# Fitting a helical minibinder to an LprI domain

A lone tryptophan sits among the leucines, methionines and glycines of a mostly helical surface on our target, a lysozyme inhibitor LprI N-terminal domain-containing protein from Burkholderiaceae. A 94-residue minibinder starts out with its fourth helix laid across that surface.

The target sequence: MHSKMKNTIRAVVAFCLASALCGAANGQEIPPACEQLARTMEACTADLARWGDFNDPAGAAKLRESMQANITHLRAGLRQAVRDKGALAVAQHCADHDVKAKIVGDFGGMITPVLMNHGDATNCQNALASMQ

The starting binder: NAEAAAKLIEELKKGGHPDEKKVRHIAEEVQKIGKSDADPEDLLKKLRKYLKQVIELLKKYGKTDPLLKKALIVINFMIVPLMIKFMVQDLLKI

Structure prediction before any mutation:
């Protein structure tokens, strides 16, 4: 029993690591810490744009367009960094405390007008809280 | 987003705000920024300056002032794409 549990745990850990590396090799996945950053940007932009549909529709449309372009660029750049420097180095960069803190601060400031106007920024707030 | 700033200027022409000249100046400068090909970092600095001025006006006249709320919205929507662009650039400095 004890030995079978150790082998099962090792297999699960190895599978998770291999999946992360295989994702990087396929050019479709970036390290999980980096994907969290991208998804946080997407969540915060979606909340701001949804609020903007009723408050500045032209601005909301431009924001969606800009975010799509910038997130595509970010993911492509992170995939390239994985090829150049390895998945571990890129994951450590994306998980860096100062990197996370800057994103939390910048997007926290970004949704302040939404919150001041009693808008719904719940997805952004939850994503930012998860980056602790 | 020069178009959103132009709409704000049109609303200002209807009149009625106690600091109309200051809000008009901010809206006109923001419109110029929306049309500008200048360095995006310089544009972001200017937009942040005008955002601070709108926030100060909101403190003076109350958070519910509809014209100042529109100015805040317009400026914020111009800042965010630039902020995201620079944030992505910084994130890719690995």
């Amino acid at each position: 029993m004890h030995s079978k549990m150790k082998n099962t745990i090792r297999a699960v850990v190895a599978f998770c690591l291999a999946s992360a590396l295989c994702g990087a090799a396929n050019g479709q996945e970036i390290p999980p810490a980096c994907e969290q950053l991208a998804r946080t940007m997407e969540a915060c932009t979606a909340d701001l744009a949804r609020w903007g549909d009723f408050n500045d529709p032209a601005g909301a449309a431009k924001l969606r367009e800009s975010m799509q372009a910038n997130i595509t660029h970010l993911r492509a750049g992170l995939r390239q960094a994985v090829r150049d420097k390895g998945a571990l180095a890129v994951a450590q960069h994306c998980a860096d405390h100062d990197v996370k803190a800057k994103i939390v601060g910048d997007f926290g400031g970004m949704i302040t007008p939404v919150l001041m106007n009693h808008g719904d920024a719940t997805n952004c707030q939850n994503a930012l809280a998860s980056m602790q | 987003n020069a178009e959103a700033a132009a709409k704000l200027i049109e609303e200002l022409k209807k009149g009625g705000h106690p600091d109309e000249k200051k809000v008009r100046h901010i809206a006109e400068e923001v419109q110029k920024i929306g049309k500008s090909d200048a360095d995006p970092e310089d544009l972001l600095k200017k937009l942040r300056k005008y955002l601070k001025q709108v926030i100060e006006l909101l403190k003076k006249y109350g958070k519910t002032d509809p014209l100042l709320k529109k100015a805040l919205i317009v400026i914020n929507f111009m800042i965010v794409p630039l902020m995201i662009k620079f944030m992505v650039q910084d994130l890719l400095k690995i």

All structures and binding outcomes here are computed, not measured. Each candidate is compared with the parent sequence, the best design up to that point. Mutations are always in the binder.

## 1. K69R

Gain, loss or no change from K69R? No real change is predicted, and the starting design remains the parent sequence. Lysine and arginine at this helix 4 position both hydrogen-bond to the target's N117, so one long, positively charged donor seems to stand in for the other.

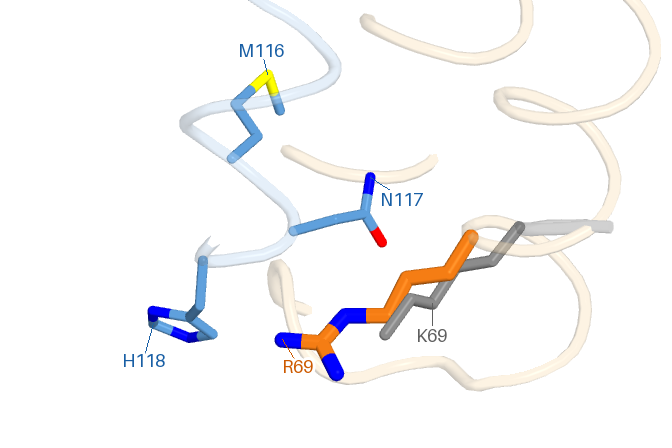
K69R, with the old side chain in gray, the new one in orange, and target residues M116, N117 and H118 in blue. In every panel, a dashed line is a polar contact in that particular model; some don't hold up in repeat predictions, and the text doesn't count them.

## 2. K85L+L92Y

Would K85L+L92Y be a step backward for this binder? Yes, predicted binding worsens. On helix 4, K85 only grazes the target's N70, and leucine finds no steady partner. L92 nestles against target H73, L74, G77 and L78, whereas tyrosine merely brushes the target's K85, and the binder shifts position. This pair alone cannot show which mutation is responsible.

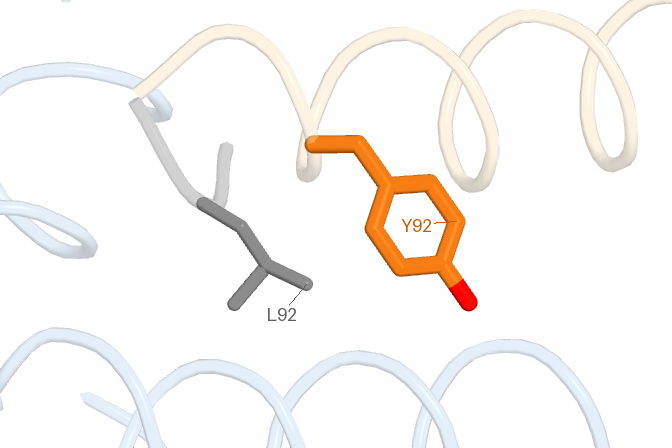
L92Y, with the old binder laid onto the new pose and no target residue close enough to draw.

## 3. L92Y

Does the L92Y variant still hold onto the target as well as the parent sequence? No, it is predicted to hold on less well, so tyrosine alone is enough to do harm. The leucine's packing gives way to glancing contact with target G77 and Q80, and the binder shifts again. A rigid ring with a polar tip probably fits this patch less well than compact leucine.

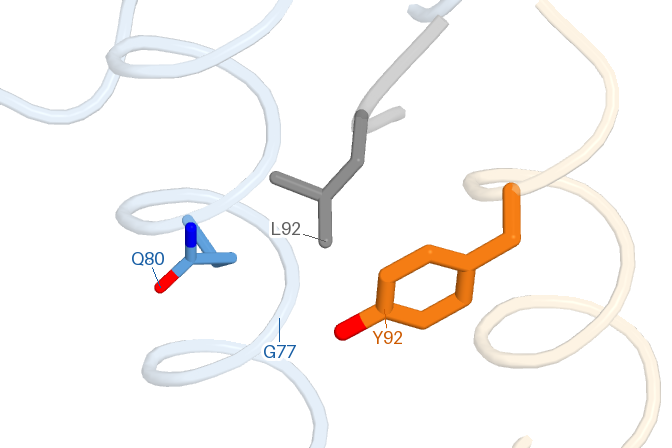
L92Y near target G77 and Q80, with the old binder laid onto the new pose.

## 4. L91V+I94D

Does L91V+I94D gain or lose affinity for the target? It loses predicted affinity. Near the end of helix 4, valine keeps L91's contact with target L74 and touches L78 and H93, but gives up I103 and a backbone hydrogen bond to H93. At the binder's tail, aspartate drops I94's contact with target V90. Both mutations remove nonpolar surface, and either could be at fault.

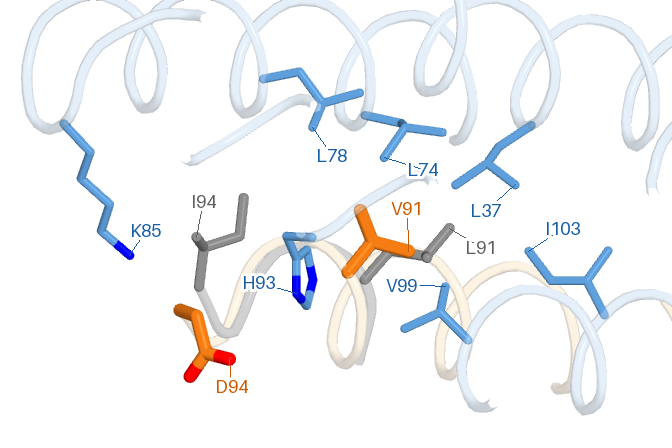
L91V+I94D among target residues including L74, L78, K85, H93 and I103.

## 5. A4H+V88A

Gain, loss or no change from A4H+V88A? A large predicted gain, and this candidate becomes the parent sequence. Position 4, in helix 1, skims the target's D56 before and after. On helix 4, V88 presses against target N70 and L74, which alanine hardly reaches.

Elsewhere, the binder's helix 3 engages: L51 meets target G109 and M110, and I55 meets G109, while helix 4 sheds some contacts. A smaller residue at 88 may let the binder settle differently, though the two mutations share the result.

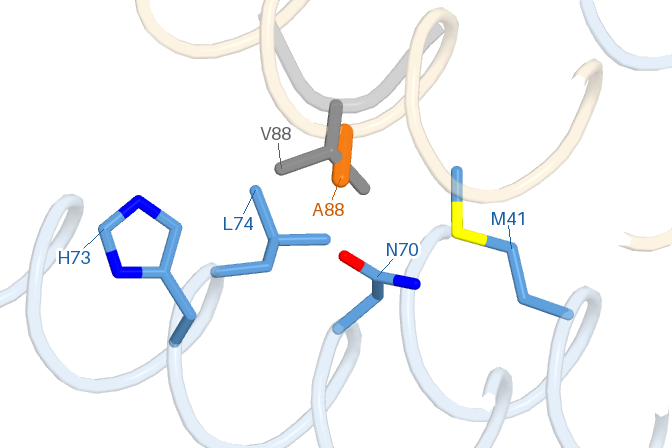
V88A beside target M41, N70, H73 and L74.

## 6. M87L

Would M87L set this binder back? Yes, modelled binding worsens sharply. From helix 4, methionine reaches target M41, I103, D106 and F107. Leucine keeps only F107 and adds K102, and the binder's L51 loses its new contacts. The side chains are similarly greasy, so methionine's flexible, unbranched shape is probably what counts.

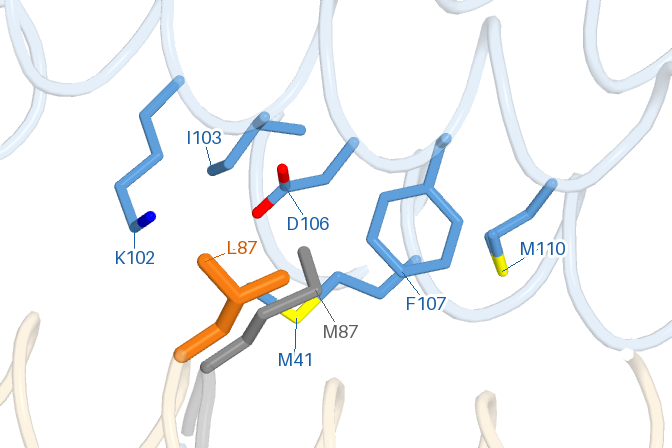
M87L with target M41, K102, I103, D106, F107 and M110.

## 7. A88I

Does the A88I variant hold on as well as before? No, its predicted hold is far weaker. Isoleucine makes fuller contact than alanine, resting on target M41, N70 and L74. Yet on helix 3, R48 loses its salt bridge to target D106, and L51 leaves target G109 and M110. As with the original valine, bulk here seems to keep helix 3 from seating.

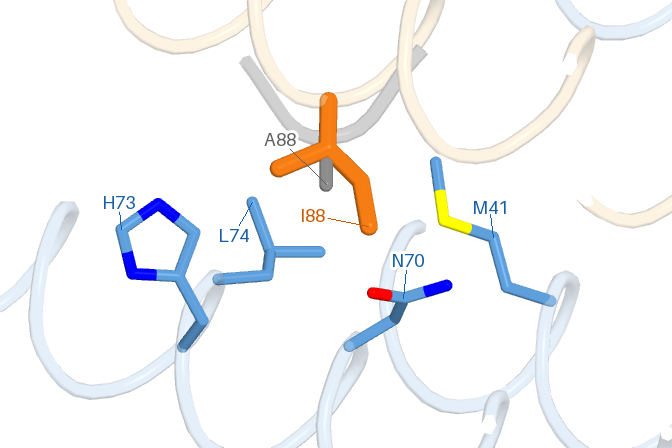
A88I beside target M41, N70, H73 and L74.

## 8. K59E

Does K59E gain or lose affinity? It is predicted to lose a great deal. K59, on helix 3, lies against the target's M116, while glutamate makes no lasting contact, and the binder's L51 and I55 lose packing too. Lysine's long hydrocarbon stem may suit methionine better than a shorter acid does, although the charge reversal could also matter.

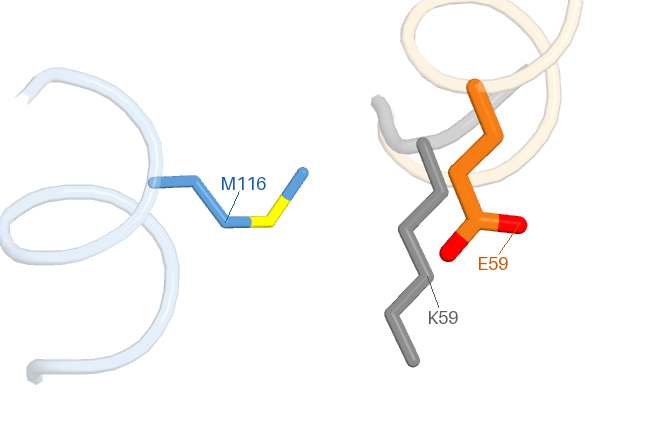
K59E next to target M116.

## 9. V80M

Is V80M a gain, a loss or neither? A predicted gain, so it joins A4H+V88A in the parent sequence. Valine, in the middle of helix 4, touches target L63 and M110. Methionine keeps both and extends to L48, plausibly filling nonpolar space that valine is too short to reach. Nearby, the binder's F77 picks up contact with target D56.

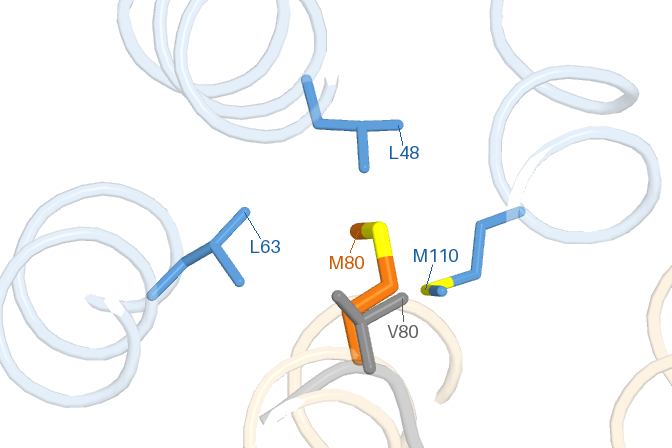
V80M with target L48, L63 and M110.

## 10. N76E

Would N76E be a step backward? Yes, computed binding worsens. N76, on helix 4, only brushes the target's P113, whereas glutamate lies against L48, M110 and P113. Those extra contacts put a charge in oily surroundings, where shedding water is likely to be costly. The binder's R48 and L51 also lose their partners.

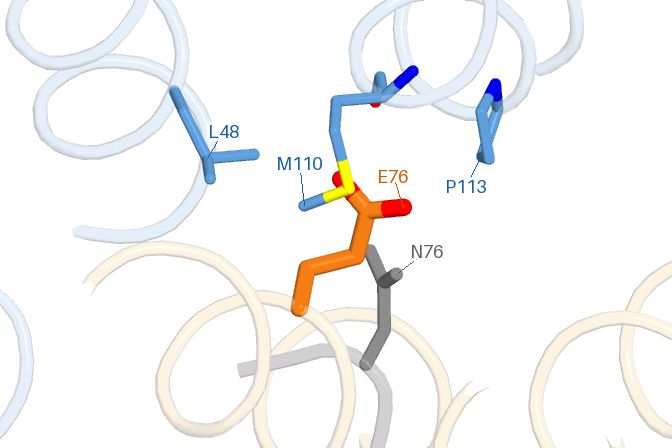
N76E with target L48, M110 and P113.

## 11. K70I

Does the K70I variant grip the target as well as before? No, the predicted grip is much weaker. Lysine, early in helix 4, hydrogen-bonds to the backbone of target N55. Isoleucine's side chain cannot make that bond and scarcely touches N55. The binder's R48 and L51 contacts go too, suggesting that this polar link helps orient the whole binder.

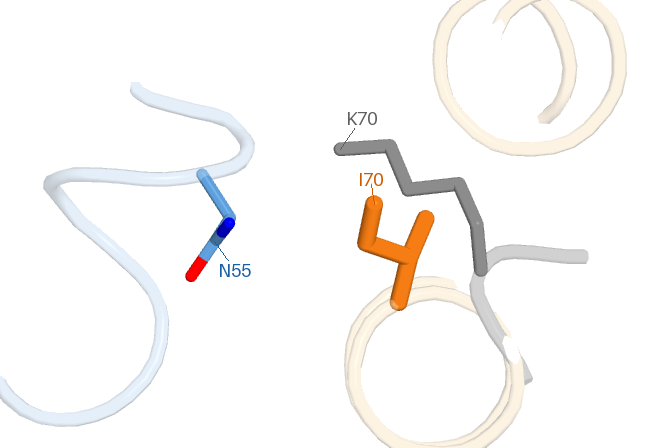
K70I next to target N55.

## 12. N76D+I94E

Does affinity rise or fall with N76D+I94E? It falls steeply in the prediction. Aspartate trades N76's light touch for contact with target L48, M110 and P113. At the tail, glutamate keeps the backbone hydrogen bond to target K85 but loses I94's packing on K85, V90 and H93. Both acids face partly or wholly nonpolar patches, and their effects cannot be separated.

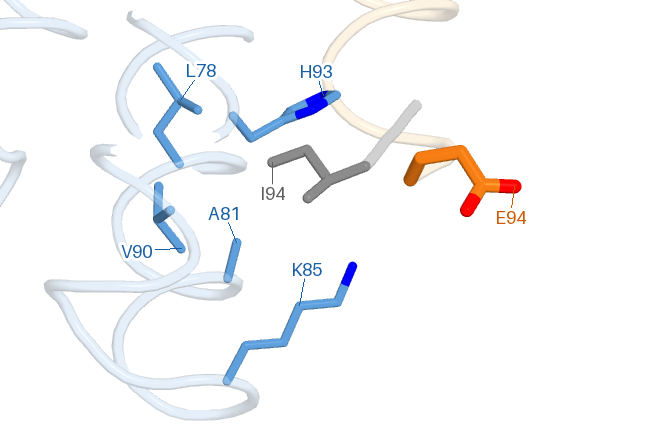
I94E near target L78, A81, K85, V90 and H93.

## 13. K69A

Gain, loss or no change from K69A? Essentially no predicted change, so the parent sequence stays. Alanine gives up the hydrogen bond to target N117 and makes no steady contact in its place. With lysine, arginine and alanine all faring alike, that bond appears to be worth little, perhaps because water can replace it.

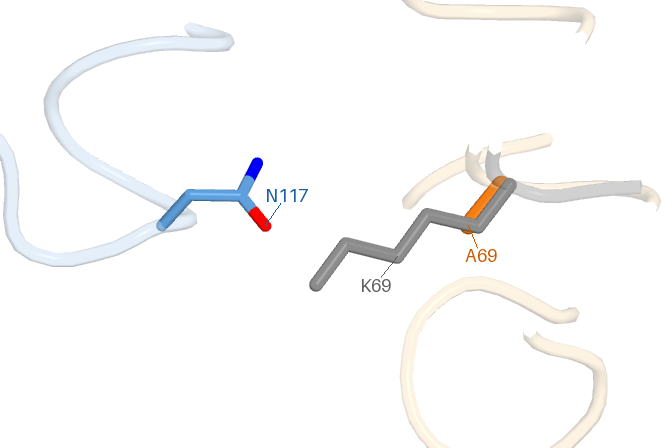
K69A next to target N117.

## 14. E41W+F77H

Would E41W+F77H move the binder backward? Yes, predicted binding is far worse. E41, on helix 3, grazes target K102, and tryptophan finds no stable contact. F77, on helix 4, spreads across target W51, G52, D56, G59, A60 and L63. Histidine adds hydrogen bonds to target D56 and the backbones of L48 and A60, but loses W51 and L63. Losing that nonpolar packing is a plausible cause, though neither mutation is tested alone.

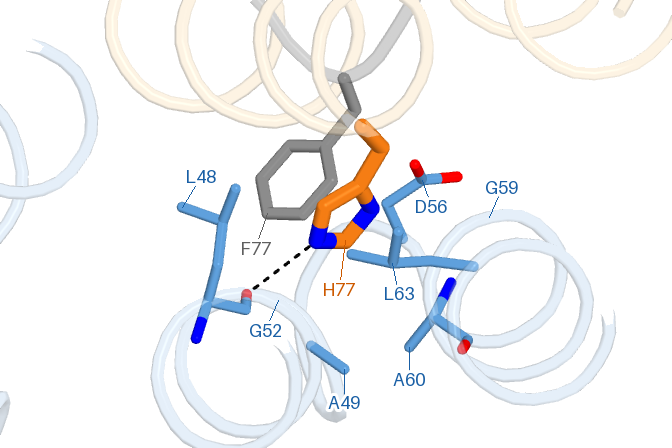
F77H among target L48, A49, G52, D56, G59, A60 and L63.

## 15. I73T+V74A

Does the I73T+V74A variant still hold on as well? Yes, about as well in the model, and the parent sequence is kept. Threonine retains I73's contact with target W51 but lets go of N55, while position 74 skims target D56 either way. This stretch of helix 4 seems to tolerate smaller side chains.

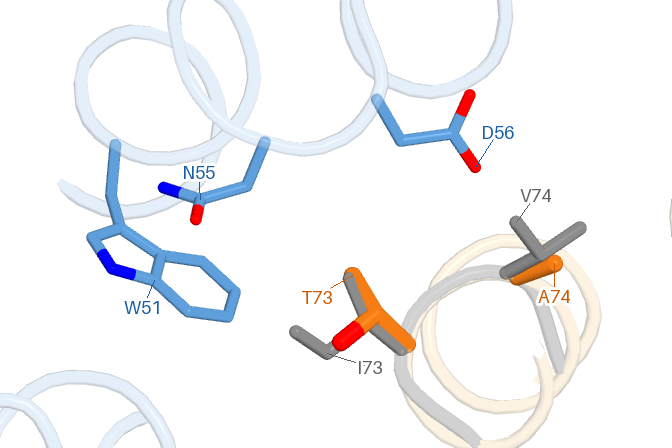
I73T+V74A beside target W51, N55 and D56.

## 16. K69R+M83R

Does K69R+M83R gain or lose affinity? It loses heavily in the prediction. Position 69 keeps its bond to target N117, and K69R was neutral earlier, which points to M83R. On helix 4, M83 rests on target D106 and M110. Arginine stays on M110 and forms a salt bridge with D106, but the binder's R48 loses its own bridge and L51 lifts away. The two arginines may be competing for one aspartate.

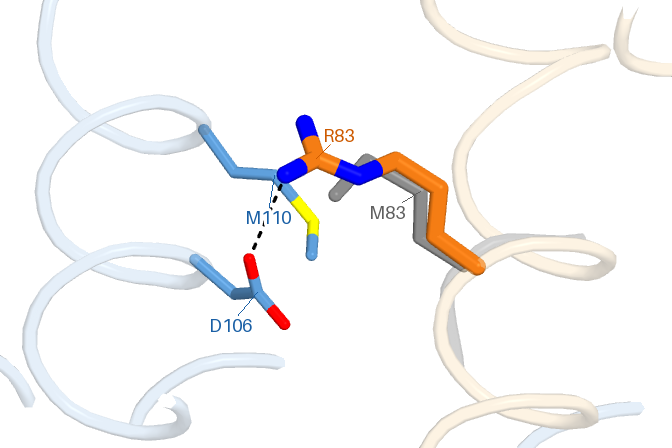
M83R with target D106 and M110.

## 17. L91P

Gain, loss or no change from L91P? A large predicted loss. Leucine touches target L37 and L74, while proline meets L74, G77 and L78 and keeps the backbone hydrogen bond to H93. The binder shifts, and helix 3 loses contacts. Proline lacks the backbone hydrogen that helices rely on, so it may distort the end of helix 4.

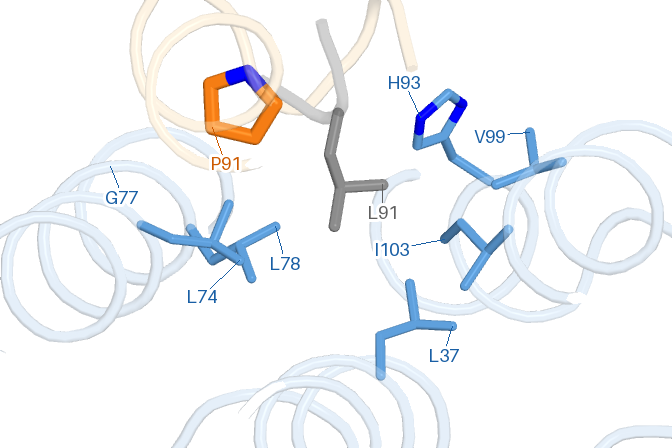
L91P among target residues including L37, L74, G77, L78 and H93.

## 18. I55L

Would I55L be a step backward? No, the prediction is more like standing still, and the mutation is not carried forward. Both side chains reach from helix 3 to target T112 and P113, a surface that seems indifferent to where the chain branches.

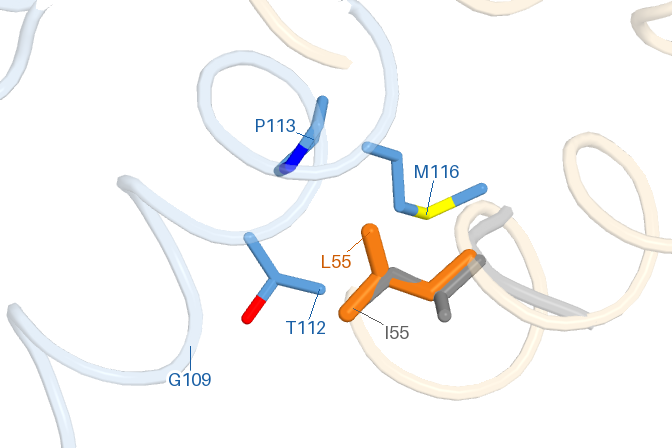
I55L beside target G109, T112, P113 and M116.

## 19. N76F+I94Q

Does the N76F+I94Q variant hold on as well as the parent sequence? Yes, it is predicted to do about as well, and it is not adopted. Where N76 hardly touches the target, phenylalanine covers L48, W51, M110 and P113. Glutamine keeps I94's contact with target H93 but loses K85 and V90. A gain at one site might offset a loss at the other, or both could be neutral.

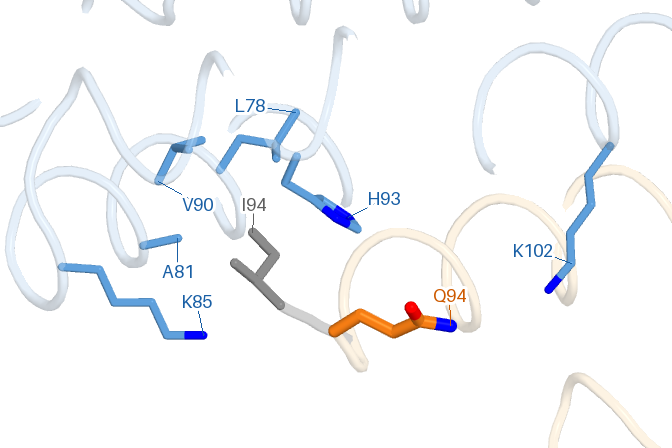
I94Q near target L78, A81, K85, V90, H93 and K102.

## What this target wants from a binder

The best design carries A4H+V80M+V88A. It is predicted to bind far better than the start, with a confidently modelled interface.

Its sequence: NAEHAAKLIEELKKGGHPDEKKVRHIAEEVQKIGKSDADPEDLLKKLRKYLKQVIELLKKYGKTDPLLKKALIVINFMIMPLMIKFMAQDLLKI

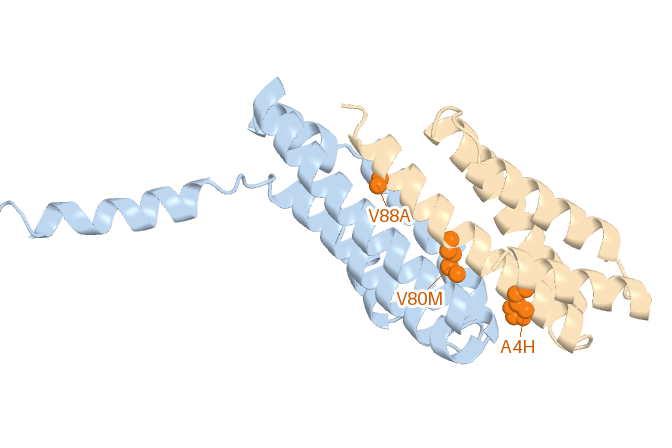
The final complex, with the target in pale blue, the binder in pale orange, and side chains that differ from the start as orange spheres.

The predictions favor a long nonpolar stripe on the binder's helix 4. That means phenylalanine at 77 against target W51 and L63, flexible methionines at 80, 83 and 87 along the target's L48, M110 and F107, and leucines at 91 and 92 around target L74. Binder position 88 does best with small alanine. Isoleucine at 94 extends the stripe, though its own contribution is never isolated.

They also favor keeping helix 3 seated, with R48 paired to target D106, L51 on target G109 and M110, isoleucine or leucine at 55, and K59 against target M116. Most setbacks after L51 engages come with the loss of its contacts. The binder's K70 is worth keeping as a hydrogen-bond donor, while positions 69, 73 and 74 are more forgiving.

In the binder, the predictions argue against acids at 59 and 76, arginine at 83, leucine at 87, bulk at 88, proline at 91 and tyrosine at 92. A new local contact is a poor trade here if it costs helix 3 its place on the target.